Side-chain replacements in a minibinder against ribosomal protein S8

The target is ribosomal protein S8 from Agaricomycetidae.

Target sequence: MPLPYDLCARVQNAFRARHRWIAVDHTTQNLGILSILLRAGFVSNITRGTIAAPSPQDFNRVGDAQRRIWADLKYRDDRPVLNGMELISKPSRRVFMDIGEIRRLCSGRRAQTIKPLGMGEIAVVHTKSKEHEWLEAREALQLNLDGEVICRAR

Starting minibinder sequence: DELFYKILKAFVKWLKENGYISDDGYHDLSNQELFDLFEIFLKKYYPKQFKKALEYLIFNFSELLRLIRSQ

The predicted pose of the binder on its target:
Amino acid sequence: MPLPYDLCARVQNAFRARHRWIAVDHTTQNLGILSILLRAGFVSNITRGTIAAPSPQDFNRVGDAQRRIWADLKYRDDRPVLNGMELISKPSRRVFMDIGEIRRLCSGRRAQTIKPLGMGEIAVVHTKSKEHEWLEAREALQLNLDGEVICRAR
Amino acid sequence: DELFYKILKAFVKWLKENGYISDDGYHDLSNQELFDLFEIFLKKYYPKQFKKALEYLIFNFSELLRLIRSQ
Repeated sequence: MPLPYDLCARVQNAFRARHRWIAVDHTTQNLGILSILLRAGFVSNITRGTIAAPSPQDFNRVGDAQRRIWADLKYRDDRPVLNGMELISKPSRRVFMDIGEIRRLCSGRRAQTIKPLGMGEIAVVHTKSKEHEWLEAREALQLNLDGEVICRAR
Repeated sequence: DELFYKILKAFVKWLKENGYISDDGYHDLSNQELFDLFEIFLKKYYPKQFKKALEYLIFNFSELLRLIRSQ
């Protein structure tokens, strides 16, 4: 499975299983996506650690293969805050959107046959900007940045 | 990470001084709004530390929330 697909499945499955947290490989993409989930309020905290535990100290003591990003899953009234997470851009068909297409997606219209974002739903955009590499779709529109539309979370 | 913790404390003070949160820490800011304000604060007062301070917040977000309540 592609890494972005694995993350979406891992996060969704962990919420459905009511886990307190998850650990994923320490990669720039996983951090980028998880930081957007943090900003959107789907997770409550992110910590560096190892395969064994969230521990910034131990993170520095192990090699890359044992390094993990730990994310605290958020629940409200015993219900997962995140109800679904799925890829938009797949290895078999990558999805890149210009500003106009992102605007359509955010304003209740289809873009490239992709369903518009619903209430409380976000999409993660990977841009070429060094300053703003990872953005939520509405943030990307506000900053006039476009790119690959990676996934959606609701 | 003594520097970045001080930057977070300075950010909380800045939030209070500019009326974004009350003196007792009351606010209705979302996580996204806090991040947006932090970027504004960093560009104005700590531009050299922008990337590292933002990364520090990502990995210490719960600490920011604690500082807002306690200060």

All structures and outcomes described here are computational predictions, and none has been tested by experiment.

(1) Phe35Met and Glu39Tyr, both in binder helix 2, give a mutant that scores below the template (the best design so far, here the starting sequence). In the template, Phe35 lies against target Leu38 and Arg39, and binder Glu39 forms a salt bridge with the same arginine. The mutant gives up both the Phe35 ring and the negative charge, and cannot be placed reliably on the target. Either replacement could be responsible.

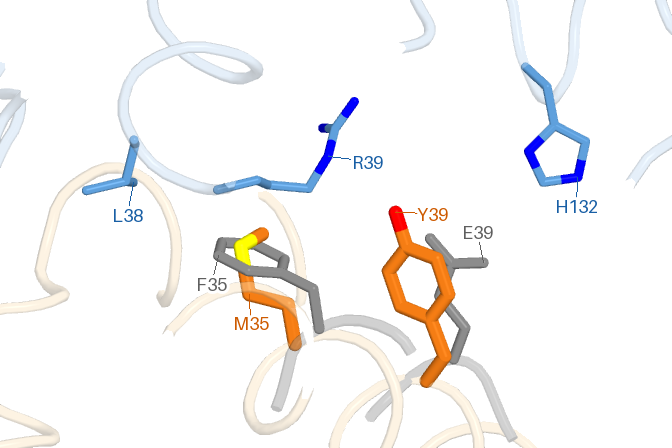
Phe35Met and Glu39Tyr beside target Leu38, Arg39 and His132, with old side chains in gray, new ones in orange and target residues in blue. The close-ups each come from a single predicted structure, whose polar contacts are dashed; the description keeps to bonds found in a majority of the models.

(2) With Gln32Asp and Phe59Glu, predicted affinity falls sharply. Binder Gln32, in helix 2, hydrogen bonds to target Glu139, while binder Phe59, in helix 3, rests on target Leu31, Ile46, Thr47 and Arg48. The mutant has no dependable binding geometry. Plausibly, the aspartate repels Glu139 and the glutamate is a poor match for a largely nonpolar patch.

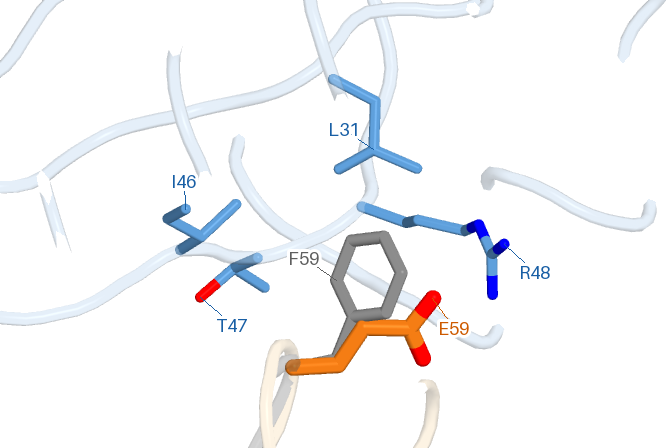
Phe59Glu overlaid on the template's pose, with target Leu31, Ile46, Thr47 and Arg48.

(3) The mutant carrying Phe35Glu and Glu55Asp is far inferior by the score. The first replacement puts a charge where a ring covered target Leu38 and Arg39. The second shortens the helix 3 side chain that pairs with target Arg48. Lost packing and a strained salt bridge are both possible causes, but the modelled complex is too uncertain to separate them.

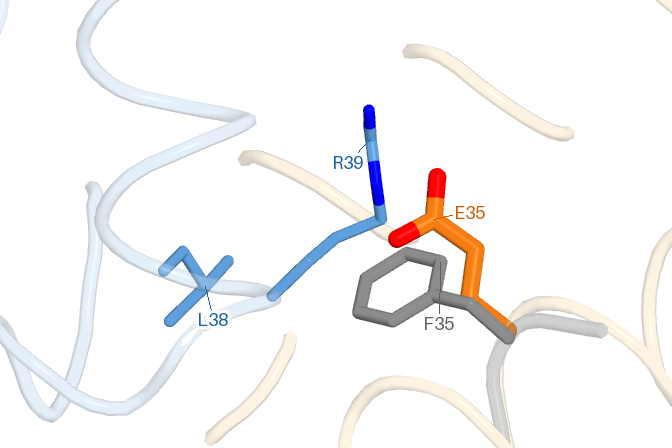
Phe35Glu with target Leu38 and Arg39.

(4) Asn31Tyr and Lys43Met, both in helix 2, make the modelled interface deteriorate severely. Binder Asn31 hydrogen bonds to the backbone of target Leu38 and leans on target Arg39, whereas binder Lys43 only grazes target Glu131 and His132. No convincing arrangement emerges for the mutant. A tyrosine may be too large to sit so near the target backbone, although its effect is not isolated.

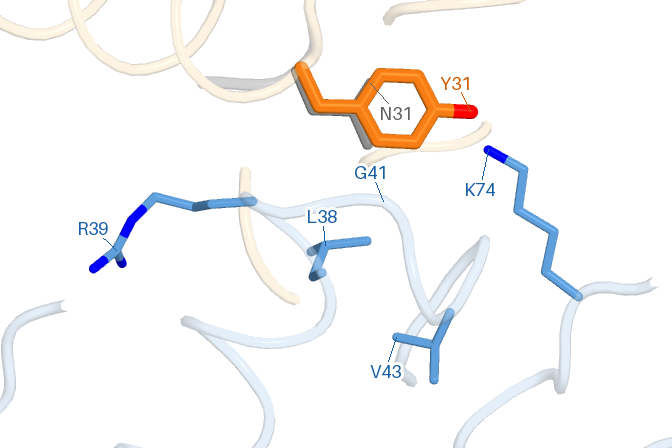
Asn31Tyr with target Leu38, Arg39, Gly41, Val43 and Lys74.

(5) Ile40Lys alone scores above the template and is carried forward. Neither side chain at this helix 2 position keeps a lasting contact with the target, so the contacts do not explain the gain.

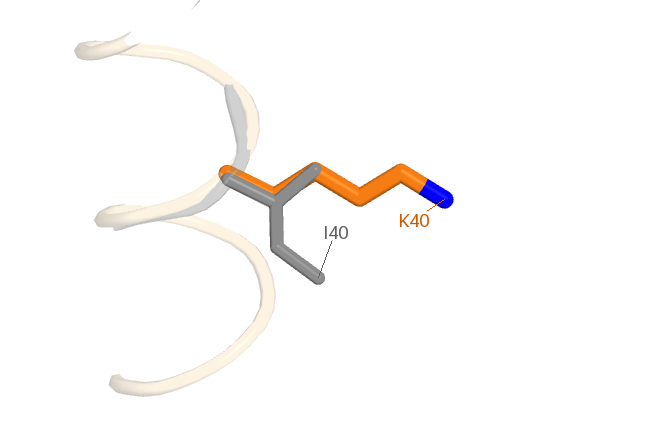
Ile40Lys, with no target residue near enough to draw.

(6) Combining Ile58Tyr with Phe59Gln yields what is expected to be a much weaker binder. In helix 3 of the template, Ile58 sits against target Ser35, and Phe59 covers the patch around target Leu31 and Ile46. The mutant's position on the target is unresolved. Extra bulk at binder position 58, the exchange of a ring for a polar amide at 59, or both may spoil the fit.

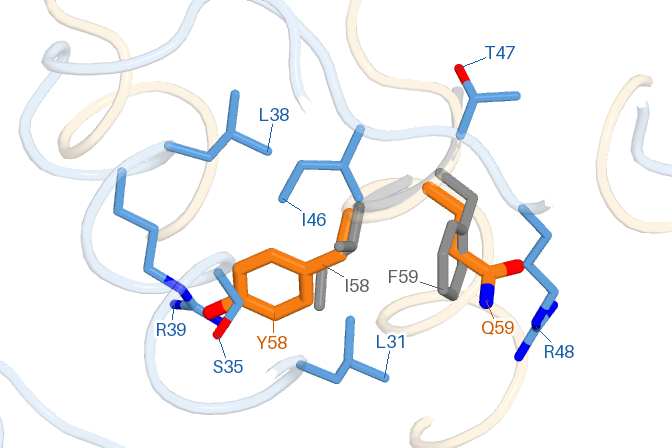
Ile58Tyr and Phe59Gln overlaid on the template's pose, with target Leu31, Ser35, Leu38, Arg39, Ile46, Thr47 and Arg48.

(7) Asn31Gln together with Ile58Tyr scores far below the template, again without a trustworthy model of the complex. Glutamine keeps the amide of binder Asn31 but extends it, which could misalign the bond to the target Leu38 backbone. Both mutants containing Ile58Tyr fare badly, suggesting little room beside target Ser35, although each carries a second replacement.

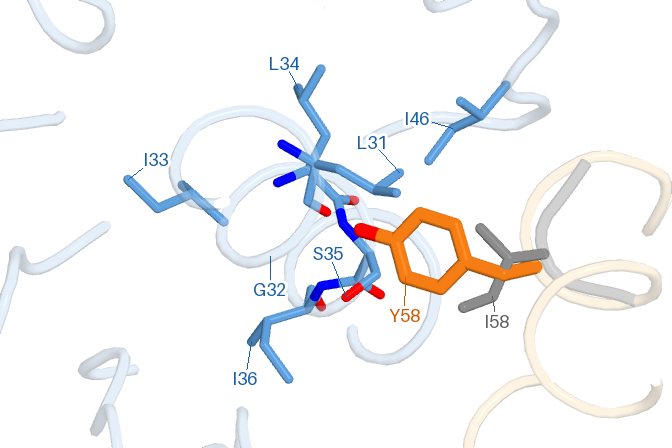
Ile58Tyr overlaid on the template's pose, with target Leu31 through Ile36 and Ile46.

(8) With Leu8Phe and Asp36Asn, predicted affinity rises, and both replacements enter the template. Binder Asp36, in helix 2, holds a negative charge close to target Glu139; the neutral asparagine instead hydrogen bonds to target Arg39. Nearby, binder Gln32 gains packing against target Glu139, binder Glu39 a hydrogen bond to target His132, and binder Lys43 a salt bridge to target Glu131. Relief of repulsion is the likely reason. Position 8, in helix 1, has no persistent target contact, but an indirect contribution remains possible.

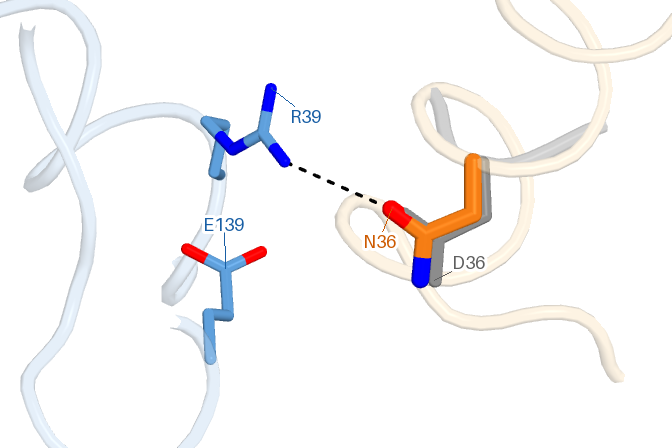
Asp36Asn with target Arg39 and Glu139.

(9) Tyr5Lys leaves the score essentially unchanged and is not retained. Neither residue at this helix 1 position engages the target consistently, which probably explains why so large a chemical change is tolerated.

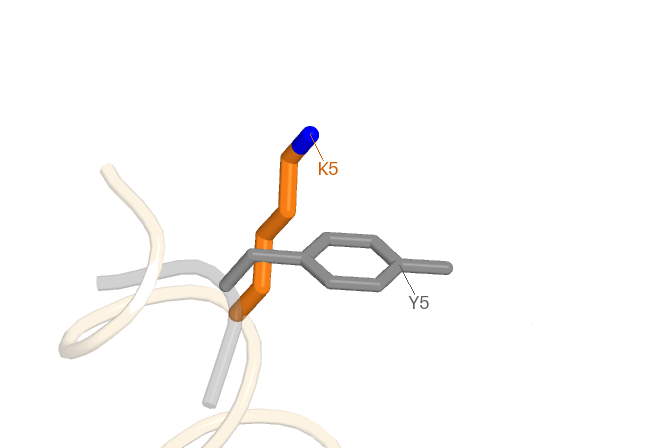
Tyr5Lys, with no target residue close enough to appear.

(10) A mutant with Lys16Arg in helix 1 and Lys40Ile in helix 2 scores about level with the template, which stays as it is. Neither position holds a stable target contact before or after. Restoring Ile40 has no evident cost here, so the earlier benefit of lysine may depend on the rest of the sequence.

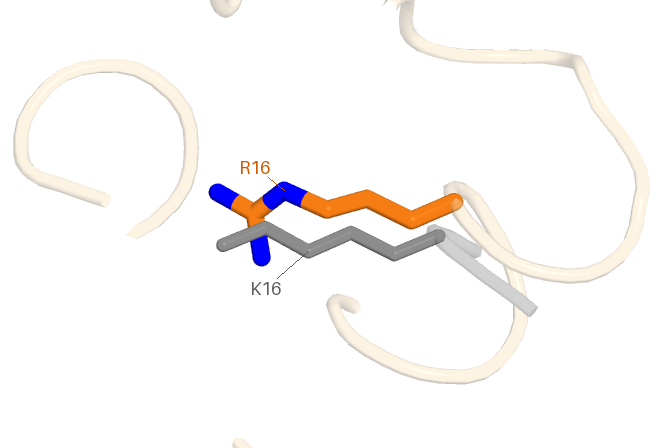
Lys16Arg, with no target residue within drawing distance.

(11) The modelled interface deteriorates with Gln32His and Glu39Gln. Binder His32 preserves the backbone hydrogen bond to target Arg39, and both touches and hydrogen bonds to target Glu139. Binder Gln39, however, loses the glutamate's links to target Arg39 and His132. Binder Lys43 and Phe50 also release target Glu131, although binder Ser62 gains contact with target Asn45. This pattern points to Glu39Gln as the costlier replacement, without proving it.

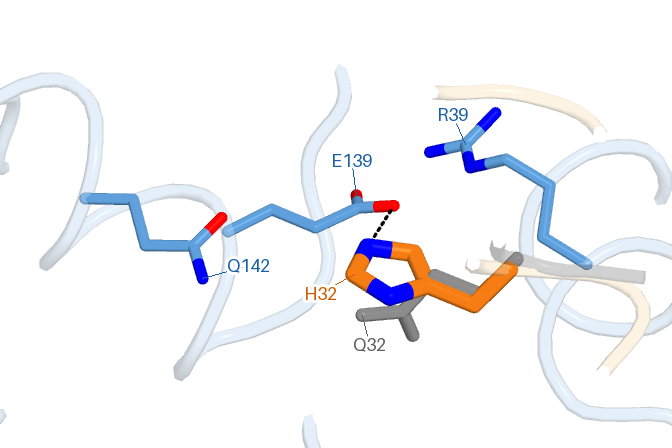
Gln32His with target Arg39, Glu139 and Gln142.

(12) Lys43Ser with Ile58Ser is inferior by the score. Binder Ser43 cannot maintain the salt bridge to target Glu131, and binder Ser58 merely brushes target Ser35, Leu38 and Ile46. The contacts of binder Glu39 with target His132 and binder Phe50 with target Glu131 also disappear, while binder Gln32 gains packing on target Arg39. Serine appears too short at one or both positions.

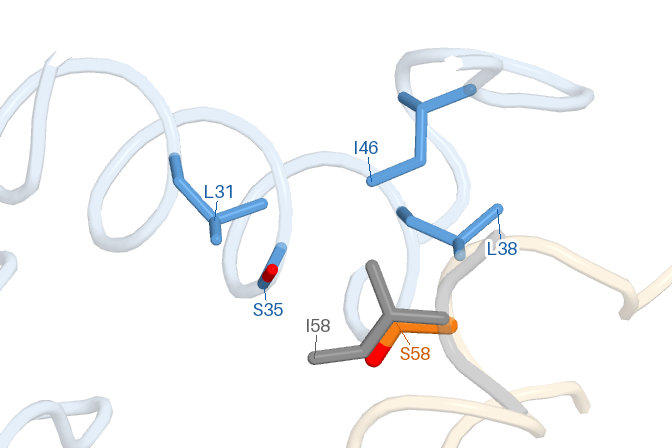
Ile58Ser with target Leu31, Ser35, Leu38 and Ile46.

(13) Phe35Met and Phe59Tyr produce a mutant that is superior by the score and becomes the template. Binder Tyr59 covers target Leu31, Ile46, Thr47 and Arg48 as phenylalanine did, while binder Met35 keeps contact with target Arg39 but not Leu38. Binder Asn36 adds a hydrogen bond to target Glu139, and binder Glu39 loses its salt bridge to target Arg39, so that bridge seems dispensable here. Neither replacement can be credited alone, but methionine is evidently acceptable in this setting, which casts suspicion on Glu39Tyr in the first mutant.

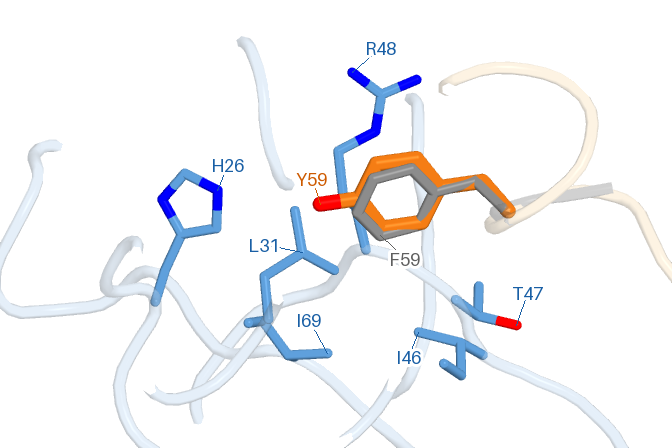
Phe59Tyr with target His26, Leu31, Ile46, Thr47, Arg48 and Ile69.

(14) On its own, Met35Gln makes predicted affinity fall steeply. The glutamine still lies against target Arg39, but neighbouring binder Asn36 loses its hydrogen bonds to target Arg39 and Glu139. Since glutamine and methionine are similar in length, polarity is the probable cause. A nonpolar side chain at binder position 35 may seat helix 2 so that the adjacent polar bonds can form.

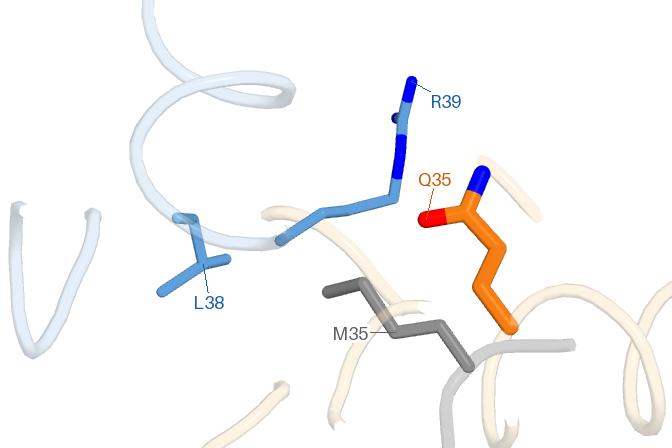
Met35Gln with target Leu38 and Arg39.

(15) The mutant bearing Gln32Tyr and Tyr59Trp is expected to be a weaker binder than the template. Binder Trp59 keeps the tyrosine's contacts and also reaches target His26 and Ile69. Binder Tyr32 lies against target Arg39 and Glu139, but neither it nor binder Asn36 now hydrogen bonds to Glu139. The lost bonds may outweigh both the wider packing and a restored salt bridge between binder Glu39 and target Arg39, though tryptophan could carry a cost of its own.

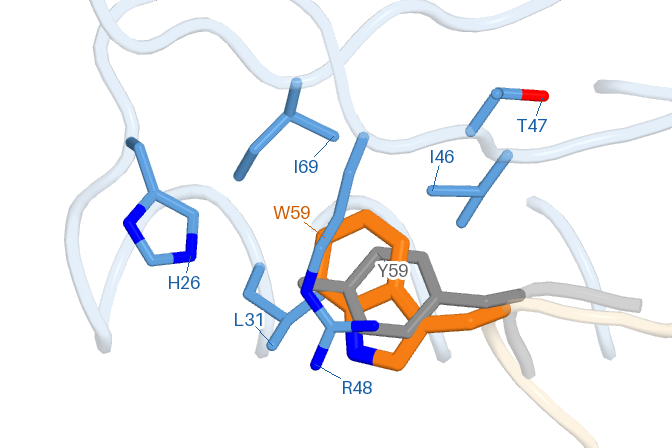
Tyr59Trp with target His26, Leu31, Ile46, Thr47, Arg48 and Ile69.

(16) Met35Ile paired with Tyr59Lys scores far below the template, and no reliable bound position is found. Lysine brings a charge to the patch around target Leu31 and Ile46 that the ring covered, close to the positive target Arg48. The branched isoleucine may also fit against target Arg39 less well than the flexible methionine.

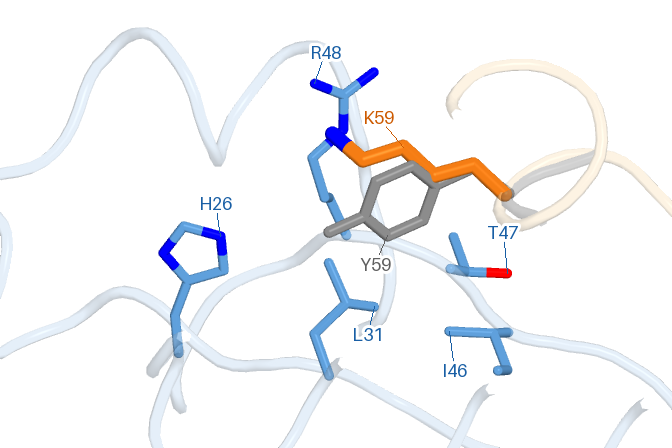
Tyr59Lys overlaid on the template's pose, with target His26, Leu31, Ile46, Thr47 and Arg48.

The best design overall is mutant 13, which carries Leu8Phe, Phe35Met, Asp36Asn, Ile40Lys and Phe59Tyr. It scores far above the starting design, and its interface is predicted with confidence.

Final sequence: DELFYKIFKAFVKWLKENGYISDDGYHDLSNQELMNLFEKFLKKYYPKQFKKALEYLIYNFSELLRLIRSQ

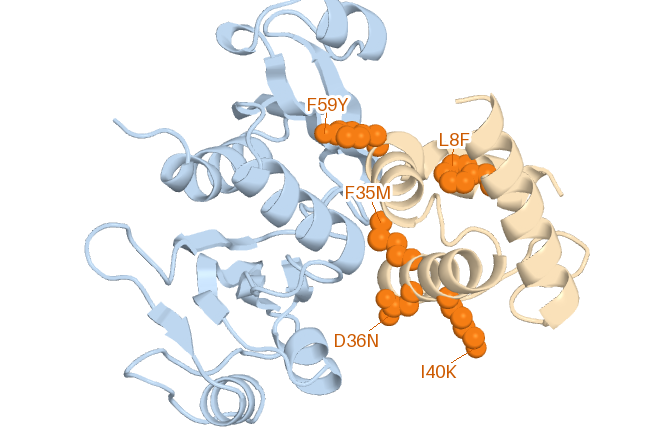
The whole final complex, with the target in pale blue, the binder in pale orange and the side chains that differ from the start as orange spheres.

Against this target, the predictions favor an interface carried by binder helices 2 and 3. On helix 3 they favor phenylalanine or tyrosine at position 59, over target Leu31 and the strand from Ile46 to Arg48, and a medium-sized nonpolar residue such as isoleucine at 58, against target Ser35. Binder Phe50, Phe61 and Ser62 meet target Glu131, Leu38 and Asn45 respectively, but alternatives there are untested.

On helix 2 they favor methionine or phenylalanine at 35, surrounded by neutral amides: Asn31 for the target Leu38 backbone, and Gln32 and Asn36 for target Arg39 and Glu139. Binder Glu39 and Lys43 supply long, charged partners for target His132 and Glu131 respectively.

The clearest thing to avoid is a polar residue at binder position 35, where glutamine is tested alone. On the less direct evidence of paired replacements, the predictions also disfavor acids at binder positions 32 and 36 near target Glu139, larger residues at 31, loss of the charges at 39 and 43, tyrosine or serine at 58, and a charged or amide side chain in place of the ring at 59.